# Substitutions in a minibinder against an SMI1/KNR4 family protein

The binder covered a patch of strands and loops on an SMI1/KNR4 family protein from Cyanophyceae. This surface mixed leucines and aromatic rings with several acidic side chains and an arginine.

Target sequence: MKWNWNTPAWETPIGLADGVELFCLPGSIVPEEGWPDTFWRHVSERHLLLGVEAQRVIRLFRELEPGESARCHFPPWGLAFYEWDTLLFAATLCYECNNAYIYTAQGKELRAFDPAGPNAARLRDVLKQHLPL

Starting binder, a helical design of 89 residues: VSNEEFKKRVKKYLLEGLKKKGKAAKELIEFVEKAGDEKSQAEFILKLAKKSGDKNAIKNAENMLKDPEMFKRYGGMVVAYIARNLAEQ

Structure prediction before any mutation:
């Protein structure tokens, strides 16, 4: 058992996910107050993935390579993970800042990742494929 | 999910998604009350998807109408997605 006993907020719930919604953001930090209703007022250009495509995104997000976060967060894109109709959590992704904010009912937390990593690159390609730039 | 749970969740999402715009969701709620089986429920979801104008939702709803296993697995997910899109309109 590793000394790091803190489990990231996304890690356990992502195991339940069956679907993923991709979305665009205005490129700023989303306020966490009023989650989840207030969060959705900031998103646009939604695209729901199911089945094999959703499972690929789930795996890519889970396996984002570790990285060193910059102090910014200007996310153009986000992900929402669902078990049937239940929103498990959302993530706002900033490839320029090497980080994601994870939003749950308990608040938000930061996850650093390497935007040059192969899984990060593949996830970026999926976002570009389904969402306008 | 049971037919009763389906109707409960659909009504919840319609009320939440439409109330800010001042629109009554009454006609759509009345229509879902007549859905007695999975095919009727899938047809209702397709009607909602078409009302939203979202091509991704329409494609998913059409697939669920053709495939009962897709409806059972993803029906609630698609309804939630549509309700959020309608609330933005």

All structures and binding changes described here were predicted by computation, and none was observed experimentally. Each round altered the best design so far and was compared with it. Substitutions were always in the binder.

## Round 1: Lys20Glu and Asp54Glu

Lys20 sat in helix 1 and Asp54 in a loop, with unknown contacts because the starting design could not be placed reliably on the target. The pair was predicted to be damaging and was dropped. The variant's placement was also uncertain, leaving no structural explanation.

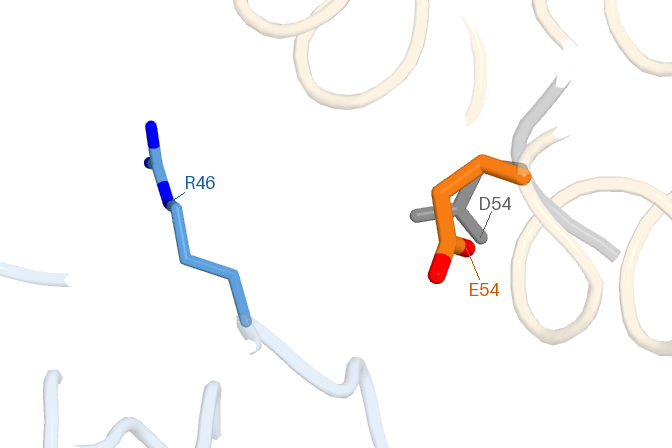
Asp54Glu near target Arg46, with the old side chain gray, the new one orange and target residues blue. Only one of the repeated predictions is pictured each time, with dashes for its possible hydrogen bonds; a bond that most other predictions lack is treated as absent in the text.

## Round 2: Tyr13Ile

Tyr13 in helix 1, likewise without assignable contacts, became isoleucine. The modelled interaction got stronger, and the substitution was kept. The binder now had a defined position, with Ile13 against target Asp85. The smaller side chain may have let helix 1 settle beside that loop.

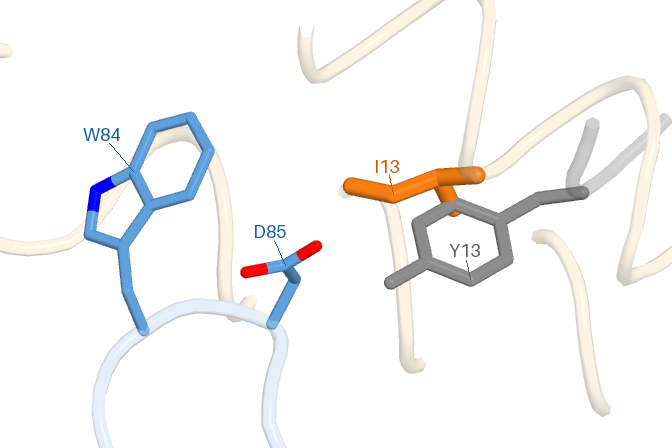
Tyr13Ile beside target Trp84 and Asp85.

## Round 3: Asn56Ser and Tyr74Asn

Asn56 in helix 4 touched target His47 and Leu48, hydrogen-bonding to the latter's backbone. Tyr74 in helix 5 lay against target Leu50 and Gly51, bonding to the glycine's backbone.

The pair was predicted to be tolerated but brought no gain and was not kept. Ser56 preserved the asparagine's contacts, while Asn74 touched target Leu50 and bonded to the backbone of target Asp18. Nearby adjustments, including a hydrogen bond from binder Asn60 to target Leu48, may have offset the missing ring.

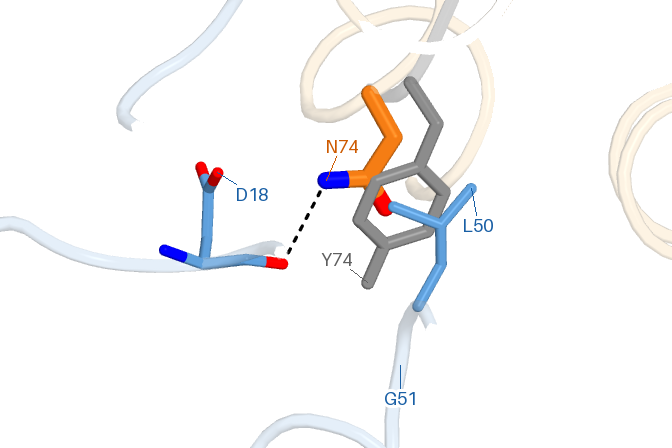
Tyr74Asn with target Asp18, Leu50 and Gly51.

## Round 4: Asn56Asp

Asn56, hydrogen-bonded to the backbone of target Leu48, became the similarly shaped aspartate. The variant was predicted to bind far worse and had no dependable placement. Aspartate adds a charge and cannot donate a side-chain hydrogen bond, which probably suited this backbone poorly.

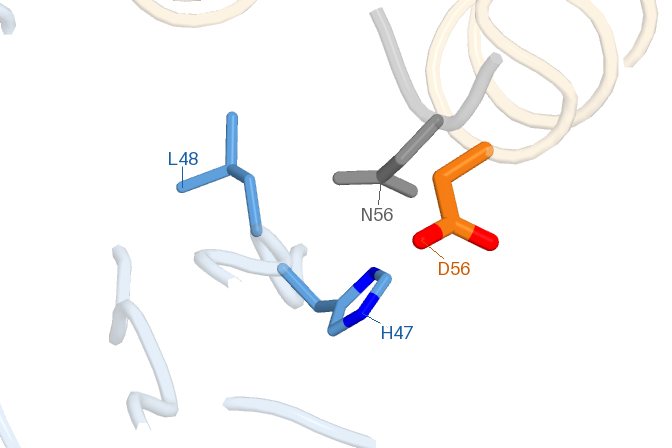
Asn56Asp beside target His47 and Leu48.

## Round 5: Lys72Arg and Glu88Asp

In helix 5, Lys72 grazed target Trp84, and Glu88 formed a salt bridge with target Arg46. These charge-preserving substitutions were predicted to be advantageous, and both were carried forward.

Both contacts persisted. Binder Tyr81 gained contact with target His47, and binder Arg84 with target Arg46, while binder Phe6 and Asn56 lost some packing. The shorter acid may have drawn the helix closer, but neither substitution could be credited alone.

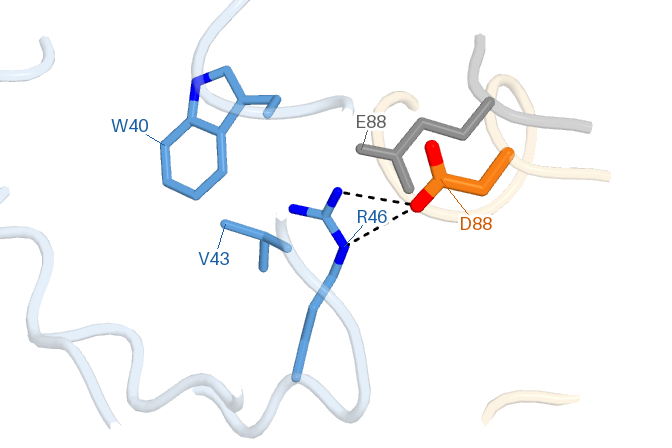
Glu88Asp with target Trp40, Val43 and Arg46.

## Round 6: Asp37Gln and Tyr81Ala

The loop residue Asp37 had no lasting contact with the target. Tyr81 in helix 5 lay across target Glu21, Arg46, His47 and Leu48 and hydrogen-bonded to the arginine's backbone. The modelled interaction got much weaker, with no clear binding position. Losing the ring seemed the likelier cause, although the two changes were not separated.

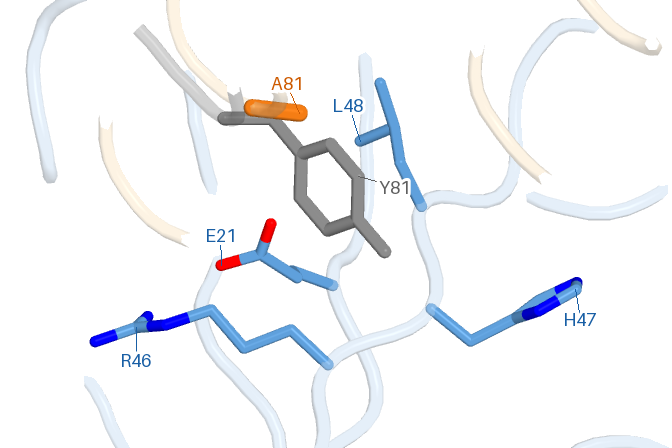
Tyr81Ala with target Glu21, Arg46, His47 and Leu48.

## Round 7: Gly76Tyr

Gly76 in helix 5 only brushed target Trp84 and Asp85. With tyrosine there, the design was predicted to bind far better and became the best design so far. The ring packed against both residues, probably filling space that glycine left empty. Replacing flexible glycine may also have steadied the helix.

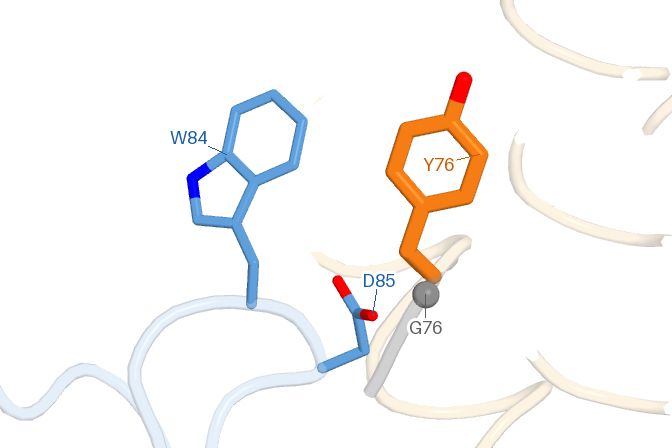
Gly76Tyr beside target Trp84 and Asp85.

## Round 8: Tyr81Arg

Tyr81, which covered the target strand from Arg46 to Leu48, became arginine. The change was predicted to be highly damaging, and the binder's position became uncertain. A flexible, positive side chain was probably a poor replacement for a ring so near target Arg46.

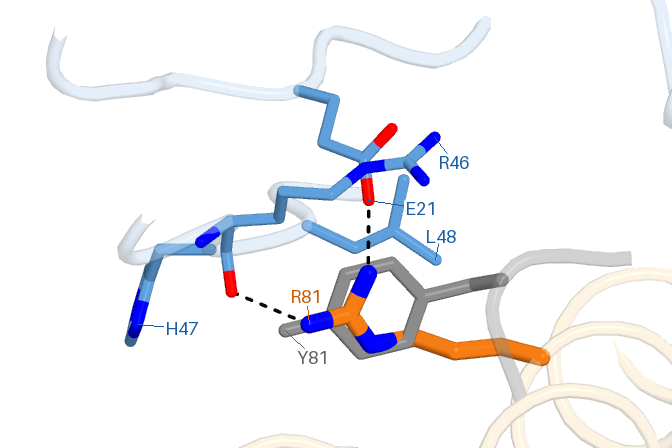
Tyr81Arg with target Glu21, Arg46, His47 and Leu48.

## Round 9: Met77Phe

Met77 in helix 5 nestled among target Asp18, Gly19, Leu48, Tyr82 and Trp84. With phenylalanine, the modelled interaction got much weaker, and no reliable complex emerged. Both side chains are hydrophobic, so shape was the likely problem: a rigid ring cannot bend into a space as methionine can.

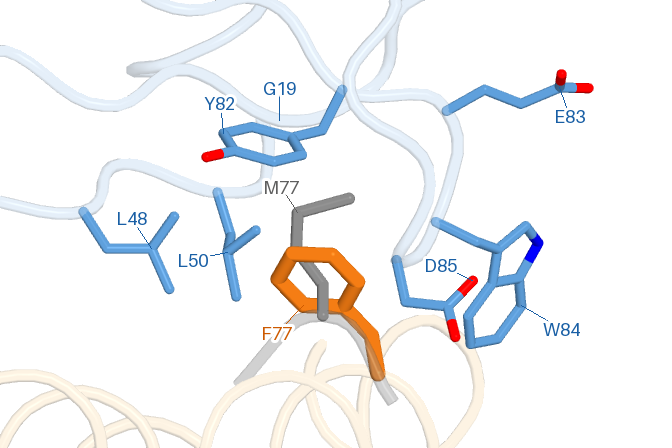
Met77Phe among target residues including Gly19, Leu48, Tyr82 and Trp84.

## Round 10: Tyr81Val and Asp88Glu

Both old residues engaged target Arg46, Tyr81 through packing and a backbone hydrogen bond, Asp88 through a salt bridge. The variant was predicted to bind far worse and could not be positioned with confidence. Glutamate had formed that bridge earlier, so suspicion fell mainly on valine.

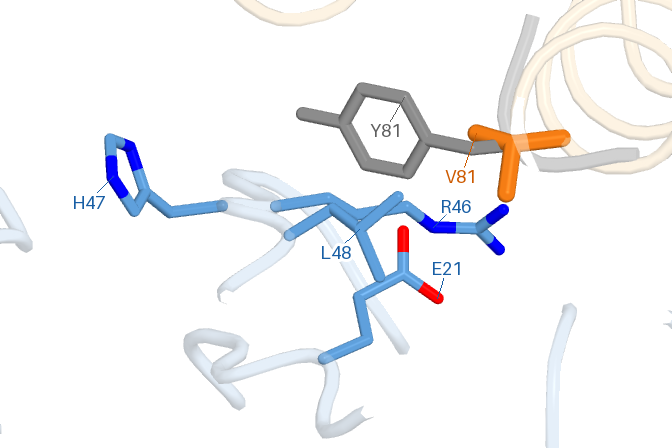
Tyr81Val with target Glu21, Arg46, His47 and Leu48.

## Round 11: Met77Val

Met77, reaching from target Asp18, Gly19 and Leu48 across to Tyr82 and Trp84, was shortened to valine. This was predicted to be severely damaging. Val77 retained only target Tyr82 and Trp84, and binder Ala80 lost contact with target Asp85. The site apparently needed reach as well as flexibility.

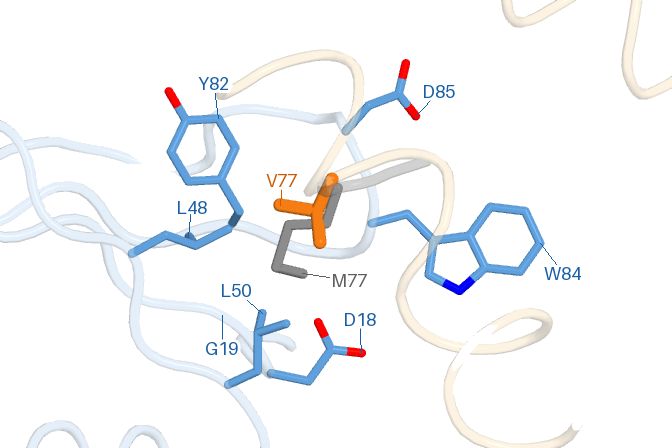
Met77Val among target residues including Asp18, Leu48, Tyr82 and Trp84.

## Round 12: Arg9Leu and Tyr74Glu

Arg9 in helix 1 rested on target Trp84 and formed a salt bridge with target Asp85, while Tyr74 met target Leu50 and Gly51. The modelled interaction got far weaker, leaving no trustworthy placement. Removing a positive charge and adding a negative one near an acidic surface could each have contributed.

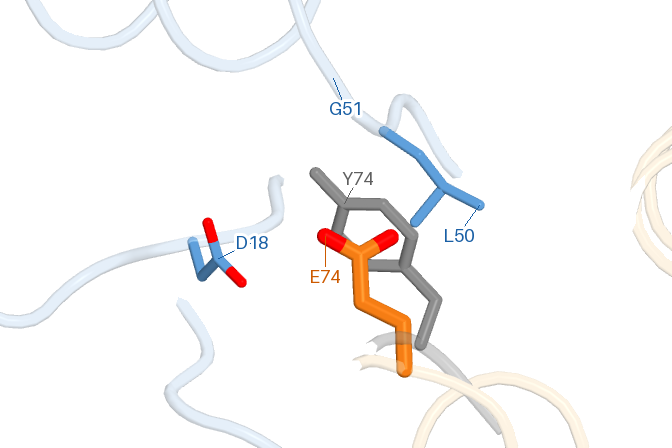
Tyr74Glu, laid onto the earlier design's pose, with target Asp18, Leu50 and Gly51.

## Round 13: Tyr81Val

Tyr81, lying along target Arg46, His47 and Leu48, became valine with no accompanying change. The design was predicted to bind much worse and lacked a settled position. Valine alone was thus enough to cause the loss in this background, perhaps because it could not span the strand.

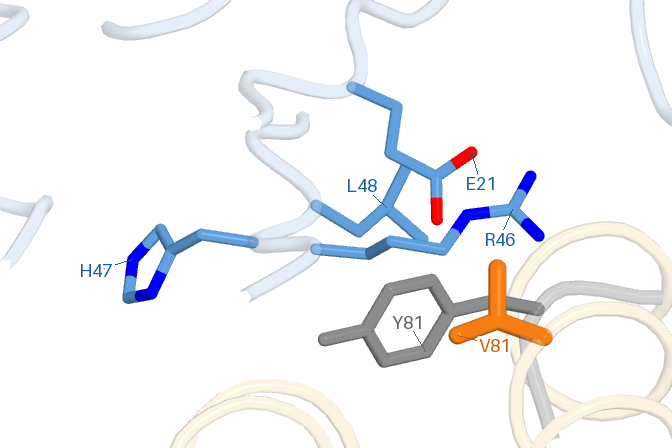
Tyr81Val beside target Glu21, Arg46, His47 and Leu48.

## Round 14: Tyr76Leu and Tyr81Val

Tyr76 lay against target Trp84 and Asp85, and Tyr81 against the strand carrying target Arg46. Replacing both was predicted to be tolerated, with no advantage, so the tyrosines stayed.

Leu76 touched target Asp85, and Val81 met target Leu48 and Tyr82. Binder Arg9 left target Trp84, while binder Arg84 lost both its bridge to target Glu21 and its closeness to the like charge of target Arg46. Leucine may have let the helix shift to accommodate valine, though the contacts did not establish this. A substitution's effect can depend on its neighbours.

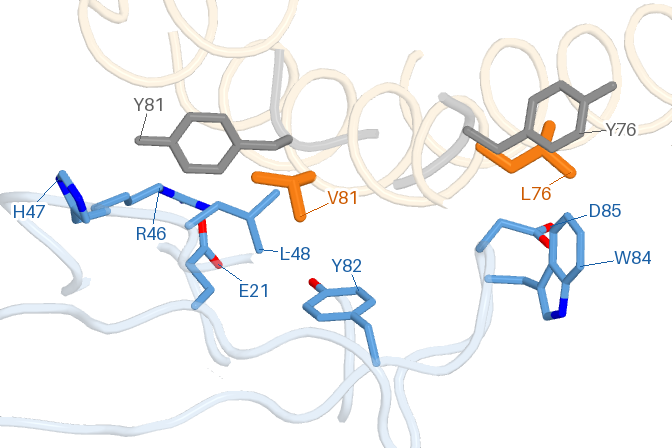
Tyr76Leu and Tyr81Val with target residues including Arg46, Leu48, Tyr82 and Asp85.

## Round 15: Tyr74Leu

Tyr74 touched target Leu50 and hydrogen-bonded to the backbone of target Gly51. Leucine was predicted to be very damaging and gave no well-defined complex. Its side chain cannot form hydrogen bonds, whereas the asparagine in round 3 found another backbone partner, suggesting that a polar group mattered here.

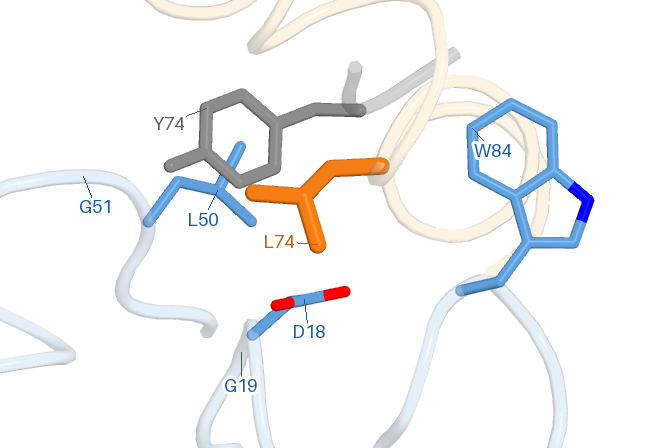
Tyr74Leu near target residues including Asp18, Leu50 and Gly51.

## Round 16: Asp54Glu and Tyr81Thr

The loop residue Asp54 skimmed target Arg46, while Tyr81 packed along that residue's strand. The variant was predicted to bind far worse, and its contacts could not be assigned. Threonine is short and branched like valine and may have shared its difficulty, though Glu54 could also have contributed.

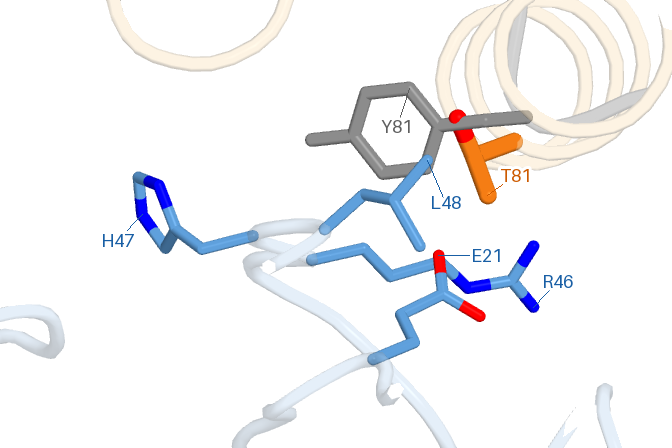
Tyr81Thr with target Glu21, Arg46, His47 and Leu48.

## Round 17: Arg84Ala

Binder Arg84 in helix 5 formed a salt bridge with target Glu21, packed against and hydrogen-bonded to target Tyr82, and lay against the positive target Arg46. With alanine, the modelled interaction got much weaker, and the placement became unreliable. The arginine's attractions apparently outweighed any repulsion.

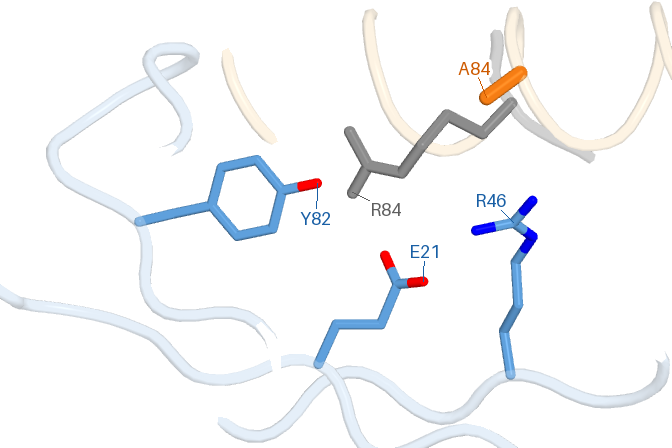
Arg84Ala, laid onto the earlier design's pose, with target Glu21, Arg46 and Tyr82.

## Round 18: Asp88Leu

Asp88, the salt-bridge partner of target Arg46, became nonpolar leucine. The design was predicted to bind worse. Leu88 made only glancing contact with the arginine, and a new hydrogen bond to it from binder Asn85 seemingly did not make up for the lost charge pair.

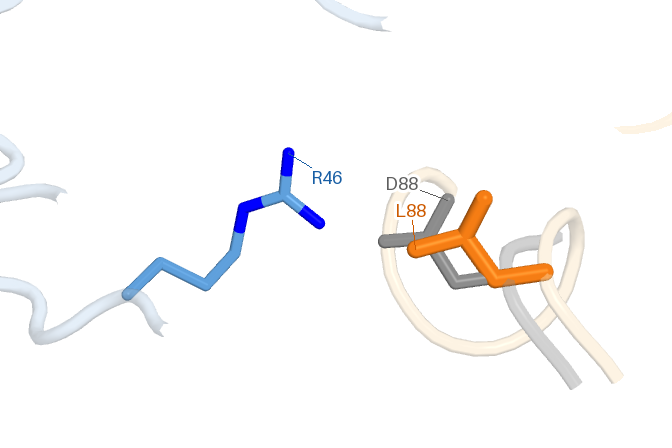
Asp88Leu beside target Arg46.

## Round 19: Asn56Ser

Asn56 touched target His47 and hydrogen-bonded to the backbone of target Leu48. Serine on its own was predicted to be highly damaging.

Ser56 kept both contacts, but others shifted. Despite some gains nearby, binder Arg73 lost its salt bridge to target Asp18, and binder Met77 exchanged target Leu48 and Tyr82 for Leu50. This rearrangement may explain the result. In round 3, serine had come with Tyr74Asn and in an earlier design, and either difference could have mattered.

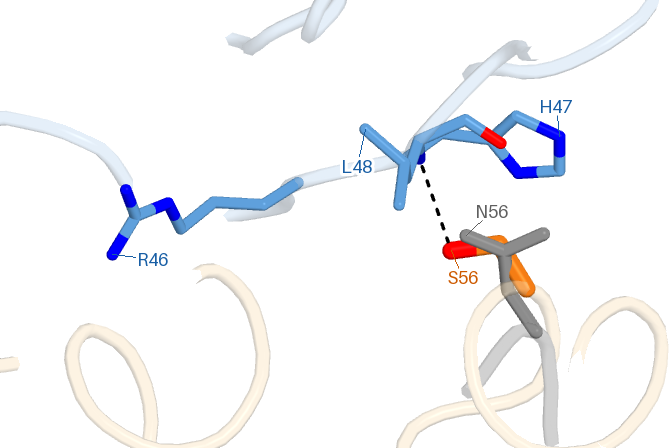
Asn56Ser with target Arg46, His47 and Leu48.

## The resulting design

The best design overall came from round 7 and carried Tyr13Ile, Lys72Arg, Gly76Tyr and Glu88Asp. It was predicted to bind far better than the start, with a confidently modelled interface.

Final sequence: VSNEEFKKRVKKILLEGLKKKGKAAKELIEFVEKAGDEKSQAEFILKLAKKSGDKNAIKNAENMLKDPEMFRRYGYMVVAYIARNLADQ

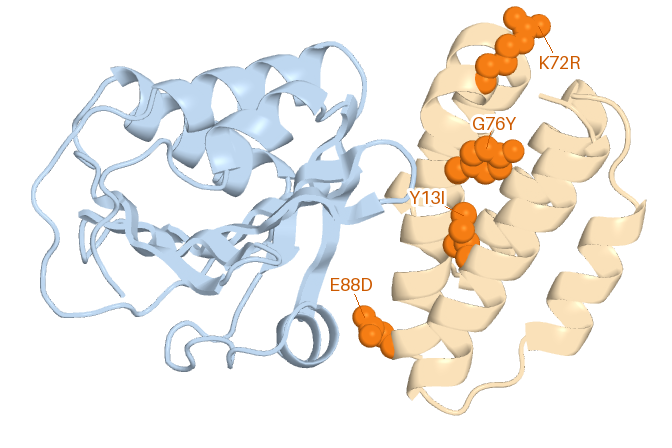
The final complex, with the target pale blue, the binder pale orange and side chains that differ from the start as orange spheres.

## What this target wants from a binder

The predictions favored an interface carried by binder helix 5. At its centre, they preferred long, flexible Met77, flanked by Tyr76 on the target's Trp84 and Asp85 loop and Tyr81 along the target's Arg46 to Leu48 strand.

Around this core, they favored complementary charges: binder Arg84 facing target Glu21, and binder Asp88 facing target Arg46. Binder Arg9 and Arg73 also paired with target acids, although neither was tested alone. Binder Asn56 and Tyr74 supplied neutral hydrogen-bonding groups for the target's backbone, and isoleucine was preferred to tyrosine at binder position 13.

In the binder, the predictions argued against glycine at 76, a ring or short branch at 77, aspartate at 56, leucine at 74 and removing the charge at 84 or 88. They also disfavored arginine or small residues at 81 and serine at 56. Val81 and Ser56 were each tolerated only alongside a particular second substitution, so neither was a safe exchange alone.